# Reading the interface: a minibinder against a *Micromonospora* protein

The target, an endonuclease/exonuclease/phosphatase family protein from *Micromonospora*, possibly a single domain of it: MQPPPGREPVVQARAVASFALGYAAGRPLVVAGDLNTEPDAPGFAEFTRAGLVDALAAARPLPTSPADDPREQIDHVLVSPGLTGADAVAPRGTASDHLPVAVTLTLPPA

The starting minibinder, 90 residues long: QGPKFTLILFEKNGKKYLILKDENGNIILPIEADKNTKTIEKTSSKSYLLIVNKDGKFVPKPFKISIDKGIEFFYSIPISFDAELPDFLV

Here is the predicted structure of the unmutated complex.
């Protein structure tokens, strides 16, 4: 018997991805923020299964939490196909509970 | 290639912010939605949804999702034009 993953994070991730992609209606899209899921967790997989692309992938591991001992990768930038991310960083510092995240996004041509 | 932007997520005074800069370093976000609502936002799980409008620019949309089965996602993004930027953005 397969143990279930945390059901509510998967259900929540699926709902967010479905809403975002439907609302964007094929326009370039970014979903960014504290998504409270690790890149290797089933909740994160729901975003990528829906077709979103991990804009932070080339810089991983990129832990942001807690800021004074970063271990968790729960702040993300996910993009629709056709966008790319580069030069992502999470500069060290203790001014907040999470490190900031910066990434350069390239949009498709107009 | 299309236009490039720098997207920055950061936290100040317990609030999460999104800043978007163009290639010249001009800040083209934040939007004003949270200044008008005066809502105190909970941390964690805050997210932004950005959609390119007809002018070829991202337009962030704070959003809130209710799910009929008693599970609710609430996403709200405070916007402040006077927020102090982290040193690495300057």
């Amino acid at each position: 018997m397969q143990p279930p993953p945390g059901r509510e994070p998967v259900v929540q991730a699926r709902a967010v991805a479905s809403f975002a992609l439907g609302y964007a209606a094929g326009r370039p899209l970014v979903v960014a923020g504290d998504l409270n899921t690790e890149p290797d967790a089933p909740g994160f997989a729901e975003f990528t299964r829906a077709g979103l692309v991990d804009a932070l992938a080339a810089a991983r591991p990129l832990p942001t939490s807690p800021a004074d001992d970063p271990r968790e990768q729960i702040d993300h930038v996910l993009v629709s196909p056709g966008l790319t991310g580069a030069d992502a960083v999470a500069p060290r510092g203790t001014a907040s509970d999470h490190l900031p995240v910066a990434v350069t996004l390239t949009l498709p041509p107009a | 290639q299309g236009p490039k932007f720098t997207l920055i997520l950061f936290e100040k005074n317990g609030k999460k912010y999104l800043i978007l800069k163009d290639e010249n370093g001009n800040i083209i976000l934040p939007i004003e939605a949270d200044k008008n609502t005066k809502t105190i936002e909970k941390t964690s799980s805050k997210s932004y949804l950005l959609i390119v409008n007809k002018d070829g620019k991202f337009v962030p949309k704070p959003f809130k999702i209710s799910i009929d089965k008693g599970i609710e996602f609430f996403y709200s993004i405070p916007i402040s034009f006077d927020a102090e930027l982290p040193d690495f953005l300057v």

The site combines exposed target strands, a helix bearing Phe19 and Tyr23, and a polar loop from Ser96 to His98. Initially, binder strand 1 pairs with the target backbone from Val101 to Leu107, and strand 3 pairs with it from Pro28 to Asp34.

All structures and binding effects here are computed, not measured in a laboratory. Each round changes residues in the best binder so far, the incumbent, and the changes carry forward only if predicted binding improves.

## Round 1

Consider Lys4 to Trp, Lys16 to Tyr and Phe88 to Tyr. Do they raise, lower or preserve predicted binding?

Result: They lower it sharply. Binder Lys16 has a salt bridge with target Asp75 and a hydrogen bond to His98. Tyrosine hydrogen-bonds to Asp75 and rests on Asp34, but offers this acidic patch no positive charge. The other changed positions keep their partners, so lost charge pairing is a plausible cause, though the pose also shifts.

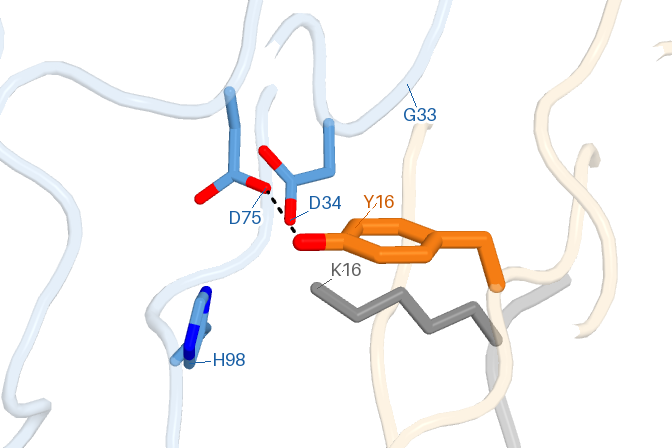
Lys16 to Tyr near target Asp34, Asp75 and His98, with the old side chain gray, the new one orange and target residues blue. Each close-up shows one of several predicted models, with close polar atoms joined by dashes; the text goes by what most predictions agree on, which may be fewer bonds.

## Round 2

Claim: the variant with Thr6 to Ile, Lys61 to Asn and Phe73 to His binds better than the incumbent. Agree or disagree?

Result: Disagree; predicted binding is about equal, and the incumbent stays. Binder position 6 only grazes the target, and 73 has no lasting contact, before or after. Asn61 gives up most of lysine's contact with target Tyr23, at no evident net cost.

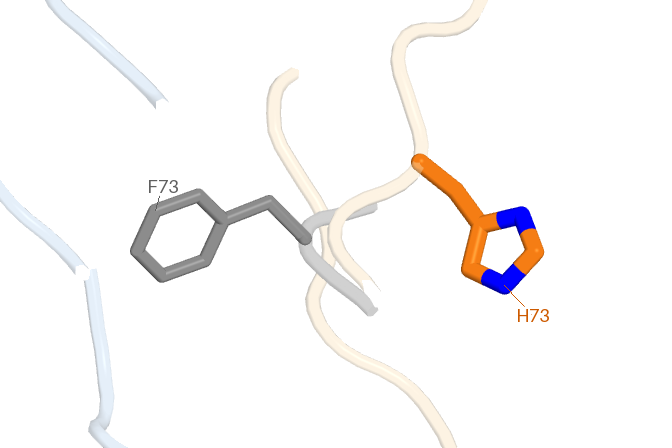
Phe73 to His, with the old binder overlaid on the new pose and no target residue near enough to draw.

## Round 3

How do Lys42 to Glu, Ser45 to Ile, Lys46 to Val and Tyr48 to Phe alter the interaction?

Result: The modelled interaction is enhanced, and this variant becomes the incumbent. Binder Glu42 forms a salt bridge with target Arg27, which lysine would repel. Strand 3 also changes register, sliding along its partner: positions 46 and 48 lose their backbone bonds to target Asp34 and Ala32. Val46 instead rests on target Pro28 and Leu107, and Phe48 on Val30, while Ile45 brushes Arg27. Nonpolar side chains plausibly suit this greasy surface, but no single change can be credited.

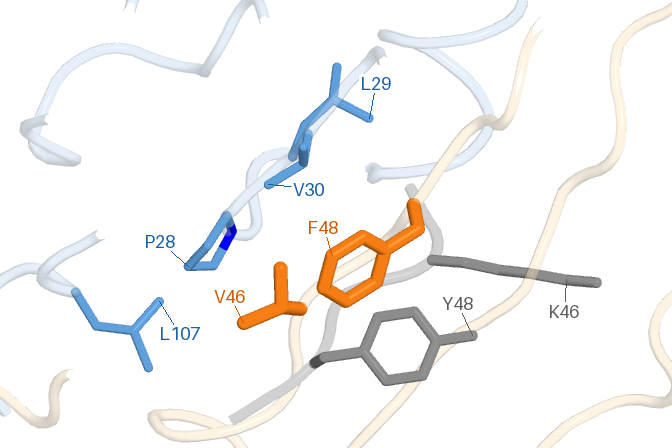
Lys46 to Val and Tyr48 to Phe near target Pro28, Val30 and Leu107, with the old binder overlaid on the new pose.

## Round 4

What impact do Phe5 to Val, Ile45 to Val and Leu49 to Ile have on binding strength?

Result: Predicted strength increases, making this the new incumbent. Binder Ile49 keeps leucine's backbone bonds and its contacts with target Phe19, Ala20 and Val31, and adds Tyr23. Val45 settles against target Arg27, while Val5 retains Leu107 but loses side-chain contact with Leu105. Valine and isoleucine branch near the backbone and favor strands, which may help steady the pairing.

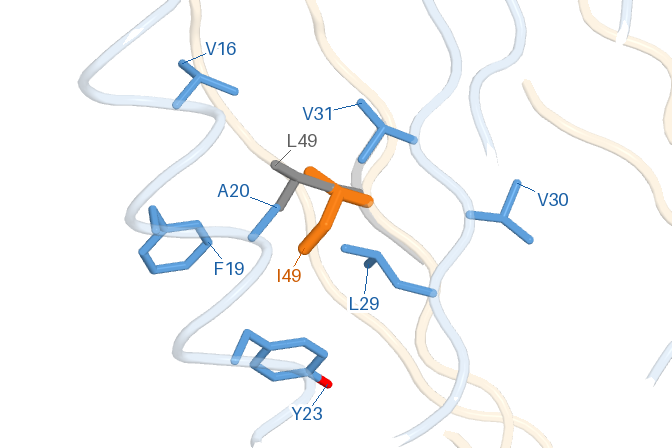
Leu49 to Ile among target Phe19, Ala20, Tyr23 and Val31.

## Round 5

Is a variant with Pro3 to Lys, Val59 to Thr and Pro60 to Ala likely to gain or lose affinity?

Result: It is predicted to lose affinity. Binder Lys3 keeps the backbone bond to target Leu107 but loses proline's packing there, and Ala60 lets go of target Phe19. Thr59 only skims Tyr23. Binder Phe48 and Leu50 take up strand 3's starting backbone pairing, suggesting that the newer register is easily upset.

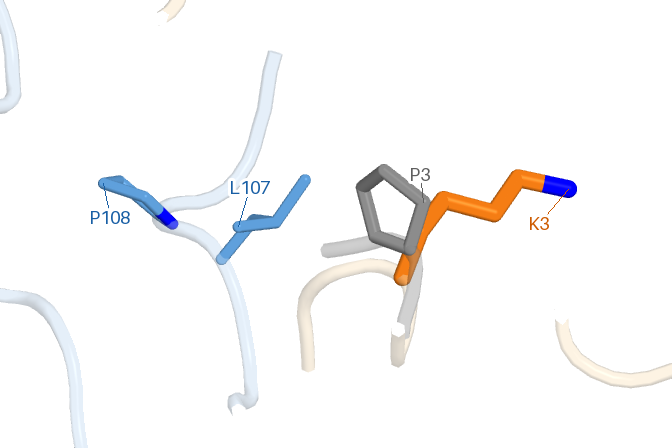
Pro3 to Lys beside target Leu107 and Pro108.

## Round 6

Consider Gln1 to Ser, Ile8 to Tyr, Glu11 to Leu and Leu18 to Tyr. What happens to binding?

Result: Predicted binding falls. Binder Glu11 hydrogen-bonds to target Ser96 and the backbone of Asp97 and His98. Leucine touches the loop and keeps a backbone bond, but its side chain cannot accept hydrogen bonds. That loss may outweigh Tyr8's new contact with target Ala102. Binder positions 1 and 18 remain marginal.

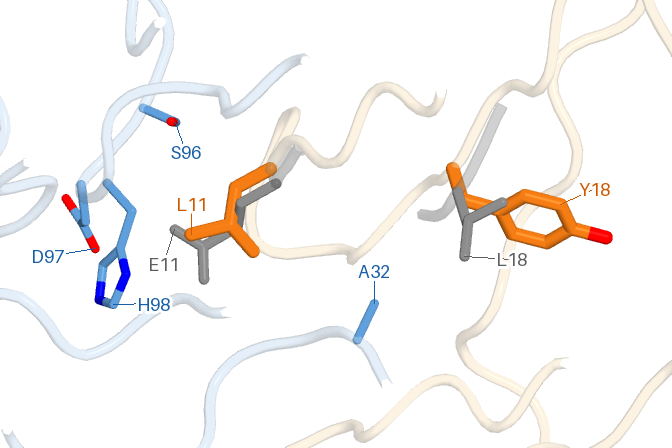
Glu11 to Leu and Leu18 to Tyr, with target Ala32, Ser96, Asp97 and His98.

## Round 7

Claim: Phe58 to Trp, Pro62 to Ala, Phe63 to Leu and Ile65 to Leu improve on the incumbent. Agree or disagree?

Result: Disagree; binding is predicted to be worse. Binder Trp58 covers the same target residues as phenylalanine but loses the backbone bond to Gln12. Ala62 loses target Phe19, and Leu63 its backbone bond to Tyr23, while position 65 stays peripheral. Strand 4 appears to hold the helix less securely.

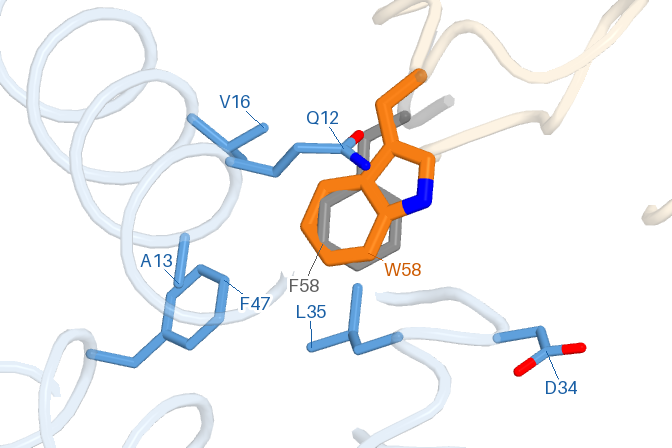
Phe58 to Trp near target Gln12, Val16 and Leu35.

## Round 8

How do Pro3 to Lys, Thr43 to Asn and Val45 to Ile alter the interaction?

Result: The modelled interaction is diminished. Binder Lys3 again loses packing against target Leu107, and Asn43 makes no stable contact. Strand 3 slips back, carrying position 45 from target Arg27 to Asp34 and Asn36. Ile45 was compatible with the newer register in round 3, so suspicion leans toward Lys3, shared with round 5.

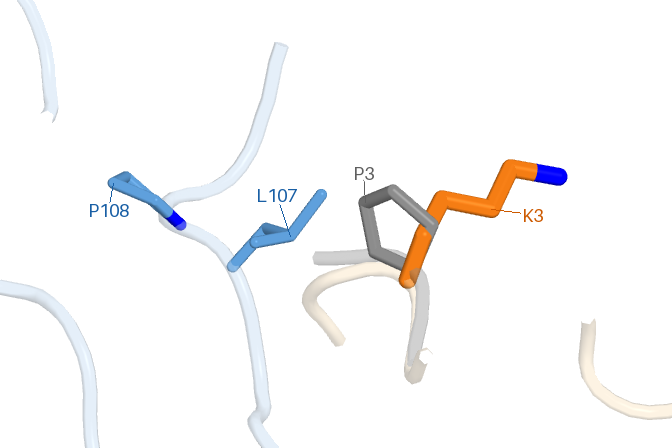
Pro3 to Lys, shown with target Leu107 and Pro108.

## Round 9

What impact do Pro3 to Gly, Leu50 to Ser, Lys64 to Glu and Asp68 to Gly have on binding strength?

Result: Predicted strength decreases greatly. Binder Glu64 gains a salt bridge with target Arg27, but Gly3 loses packing against Leu107. Positions 50 and 68 had little target contact to lose, so the contacts hardly explain so large a drop. Flexible glycines and the loss of hydrophobic Leu50 might loosen the binder itself.

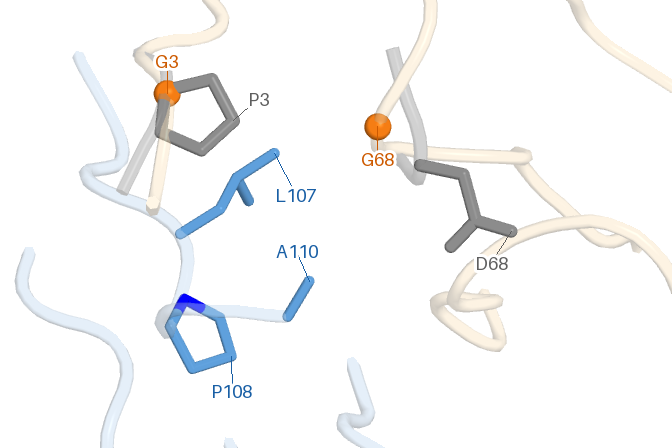
Pro3 to Gly and Asp68 to Gly, with target Leu107, Pro108 and Ala110.

## Round 10

Is a variant with Phe10 to Tyr, Val45 to Ala and Phe58 to Leu likely to gain or lose affinity?

Result: Likely neither; predicted affinity holds, and the incumbent stays. Binder Tyr10 still lies on target Pro100, and Leu58 preserves the contacts with Gln12, Val16 and Leu35, backbone bond included. Position 58 therefore seems not to need an aromatic ring. Ala45 only grazes target Arg27.

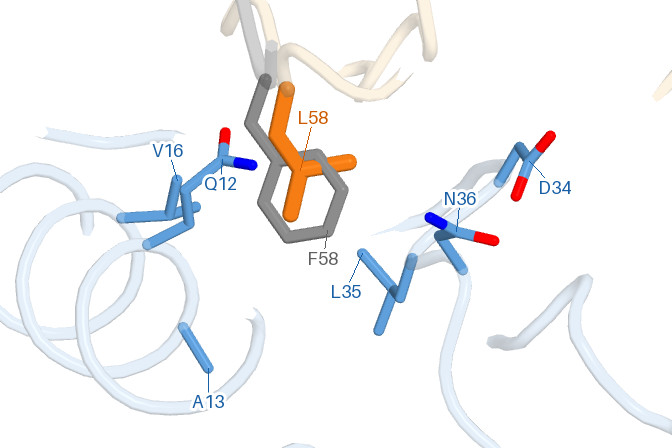
Phe58 to Leu near target Gln12, Val16 and Leu35.

## Round 11

Consider Pro3 to Ser, Thr6 to Phe and Lys57 to Tyr. Do they raise, lower or preserve predicted binding?

Result: They lower it. Binder Phe6 gains packing against target Ala102 and Val103, but Ser3 loses it at Leu107, and Tyr57 finds no partner. Strand 3 reverts to its starting pairing, a slip that the added aromatic contact apparently cannot offset.

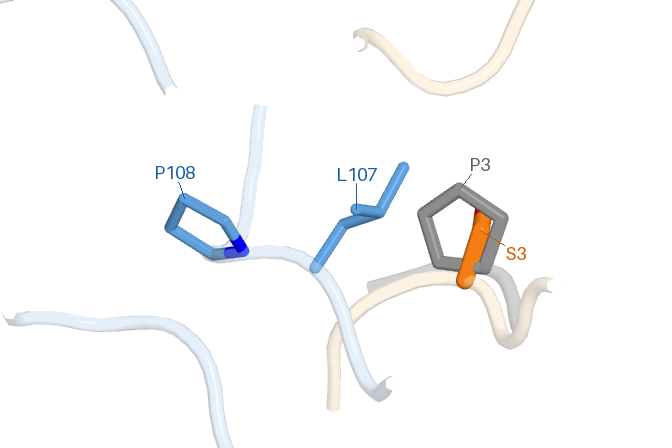
Pro3 to Ser beside target Leu107 and Pro108.

## Round 12

Claim: Phe10 to Trp, Glu11 to Ser, Thr43 to Asp and Ile51 to Asn make a better binder. Agree or disagree?

Result: Disagree; it is predicted to bind worse. Binder Ser11 seems too short to reproduce glutamate's bonds to the target loop. As the pose shifts, polar Asn51 leaves the hydrophobic patch that isoleucine covers at target Val16, Val31 and Leu35. Trp10 simply retains target Pro100, and Asp43 has no lasting contact.

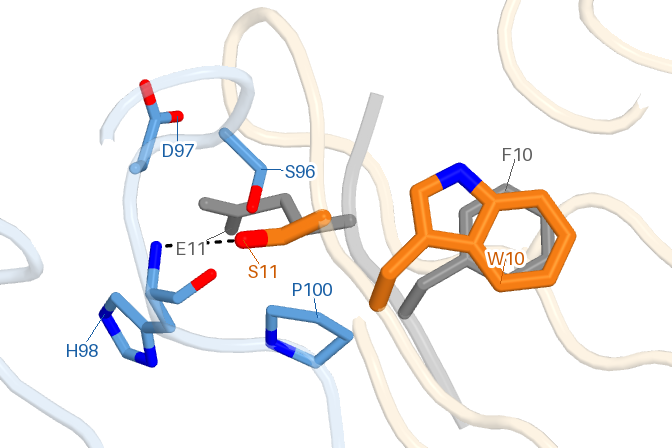
Glu11 to Ser and Phe10 to Trp, with target Ser96, Asp97, His98 and Pro100.

## Round 13

How do Pro3 to Phe, Glu11 to Arg, Ser47 to Pro and Phe48 to Trp alter the interaction?

Result: The modelled interaction is diminished. Binder Arg11 trades glutamate's loop bonds for salt bridges with target Asp34 and Asp75, while Phe3 keeps the Leu107 contacts. Pro47 loses serine's backbone bonds to target Pro28 and Val30, and Trp48 moves from Val30 to Gly33. Proline has no amide hydrogen to donate, which probably disturbs the strand pairing.

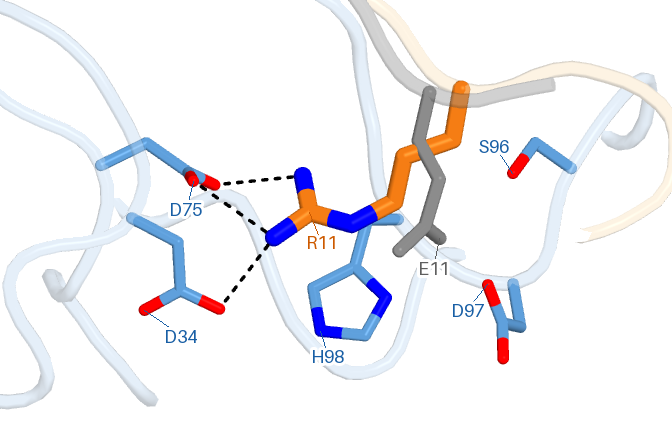
Glu11 to Arg near target Asp34, Asp75 and His98.

## Round 14

What impact do Glu11 to Gly, Ile49 to Val, Ile51 to Phe and Phe58 to Glu have on binding strength?

Result: Predicted strength decreases. Binder Gly11 forfeits the loop bonds, and the shorter Val49 no longer reaches target Tyr23 or Val31. Charged Glu58 scarcely meets target Val16 and Leu35, which should prefer a nonpolar neighbor. Phe51 retains isoleucine's contacts, making it the least obvious cause.

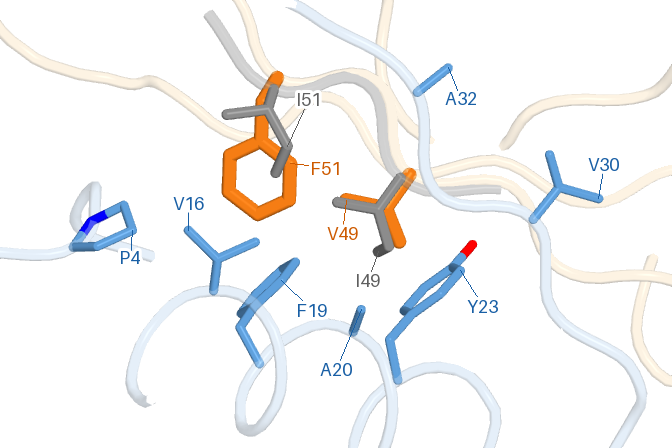
Ile49 to Val and Ile51 to Phe near target Val16, Phe19, Ala20 and Tyr23.

## Round 15

Is a variant with Gly2 to Asp, Pro3 to Val, Leu7 to Ile and Lys57 to Ile likely to gain or lose affinity?

Result: It is predicted to lose a great deal. Binder Leu7 packs against target Ala32, Val77 and Leu105; in a shifted pose, isoleucine swaps the first two for Val30. Its earlier branch may fit this spot poorly. Asp2 gains contact with target Thr106, Val3 retains Leu107, and Ile57 sits clear of the target, so these contacts only partly explain the drop.

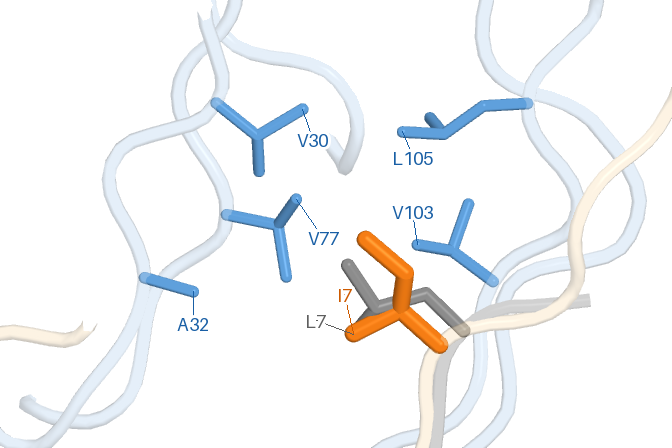
Leu7 to Ile among target Val30, Ala32, Val77 and Leu105.

## Round 16

Consider Gly2 to Arg, Leu18 to Tyr, Pro62 to Ala and Lys64 to Arg. What happens to binding?

Result: Predicted binding falls. Binder Arg2 adds hydrogen bonds to the backbone of target Gly82 and Leu107, while Tyr18 stays marginal. However, the pose shifts, Ala62 leaves target Phe19 and Tyr23, and Arg64 loses lysine's hold on Tyr23. The helix contacts may be worth more than the gains at the terminus.

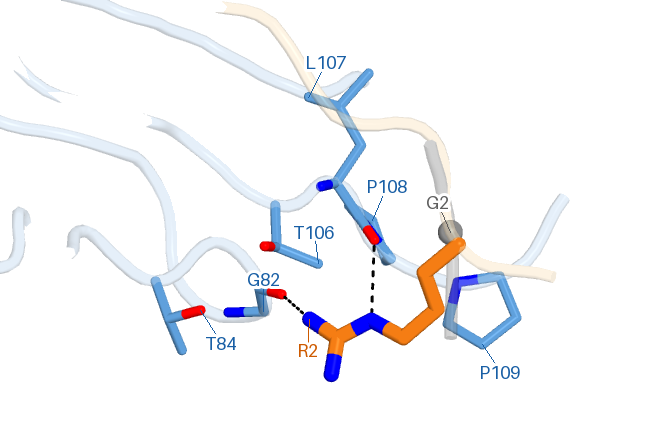
Gly2 to Arg near target Gly82, Thr106, Leu107 and Pro109.

## Round 17

Claim: Val5 to Ile, Leu9 to Ile, Ser47 to Gly and Ile67 to Lys improve on the incumbent. Agree or disagree?

Result: Disagree; predicted binding is weaker. Binder Ile5 and Ile9 add packing against target Leu105 and Val101, respectively. But Gly47 loses serine's backbone pairing and its contact with target Tyr23 and Ala24, and Lys67 leaves Pro108 and Ala110. Glycine's flexibility may unsettle strand 3, consistent with the shifted pose.

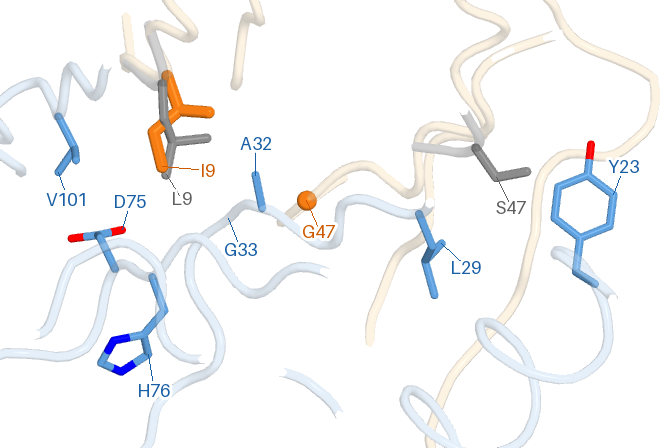
Leu9 to Ile and Ser47 to Gly, with target Tyr23, Ala32, Gly33 and Val101.

## Round 18

How do Leu9 to Met, Glu11 to Arg, Ile49 to Thr and Ile51 to Arg alter the interaction?

Result: The modelled interaction is diminished. Binder Met9 reaches further, to target His76 and Val77, and Arg11 forms salt bridges with Asp34, Asp75 and Asp97. Yet Thr49 and Arg51 lose the isoleucines' backbone pairing and hydrophobic seats, with Arg51 landing beside the like-charged target Arg27. The new salt bridges apparently cannot compensate for displacing strand 3.

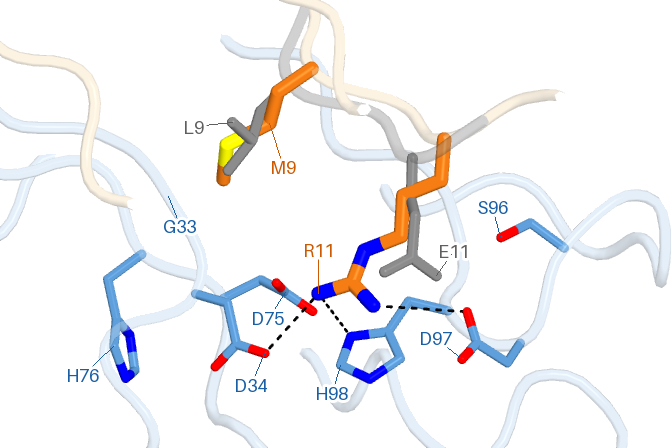
Leu9 to Met and Glu11 to Arg near target Asp34, Asp75, His76 and Asp97.

## What this target wants

The best design comes from round 4 and includes the round 3 changes: QGPKVTLILFEKNGKKYLILKDENGNIILPIEADKNTKTIEETSVVSFILIVNKDGKFVPKPFKISIDKGIEFFYSIPISFDAELPDFLV

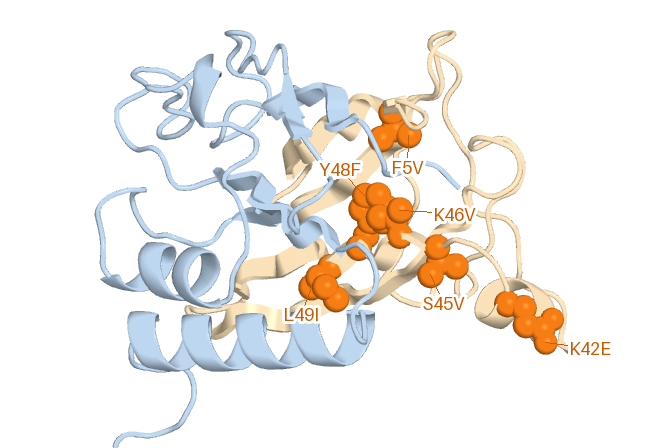
The final complex, with the target pale blue, the binder pale orange and side chains that differ from the start as orange spheres.

Its interface is confidently modelled, and it is predicted to bind better than the start. Because changes came in groups, preferences at single positions remain inferences.

The predictions favor two paired binder strands with well-fitted nonpolar side chains. Along strand 1, Val5 meets target Leu107 and Leu7 reaches Val77, while binder Leu9 adds backbone pairing. Along strand 3, Ser47, Ile49 and Ile51 supply backbone bonds, the isoleucines filling the space between target helix and strand. Binder Val46 and Phe48 cover target Pro28 and Val30.

Against the helix, the models favor Phe or Leu at binder position 58, prolines at 60 and 62, and Lys64. Polar contacts belong at binder Glu11, which bonds to the loop despite nearby target Asp97, and at binder Lys16, opposite target Asp75.

Every variant replacing binder Pro3 or Glu11 has weaker predicted binding. That includes those keeping position 3 packed against target Leu107, so proline's rigidity may matter too. The predictions also argue against Pro or Gly at binder position 47, polar residues at 49 and 51, a charge at 58, and extra contacts gained at the expense of strand 3's register.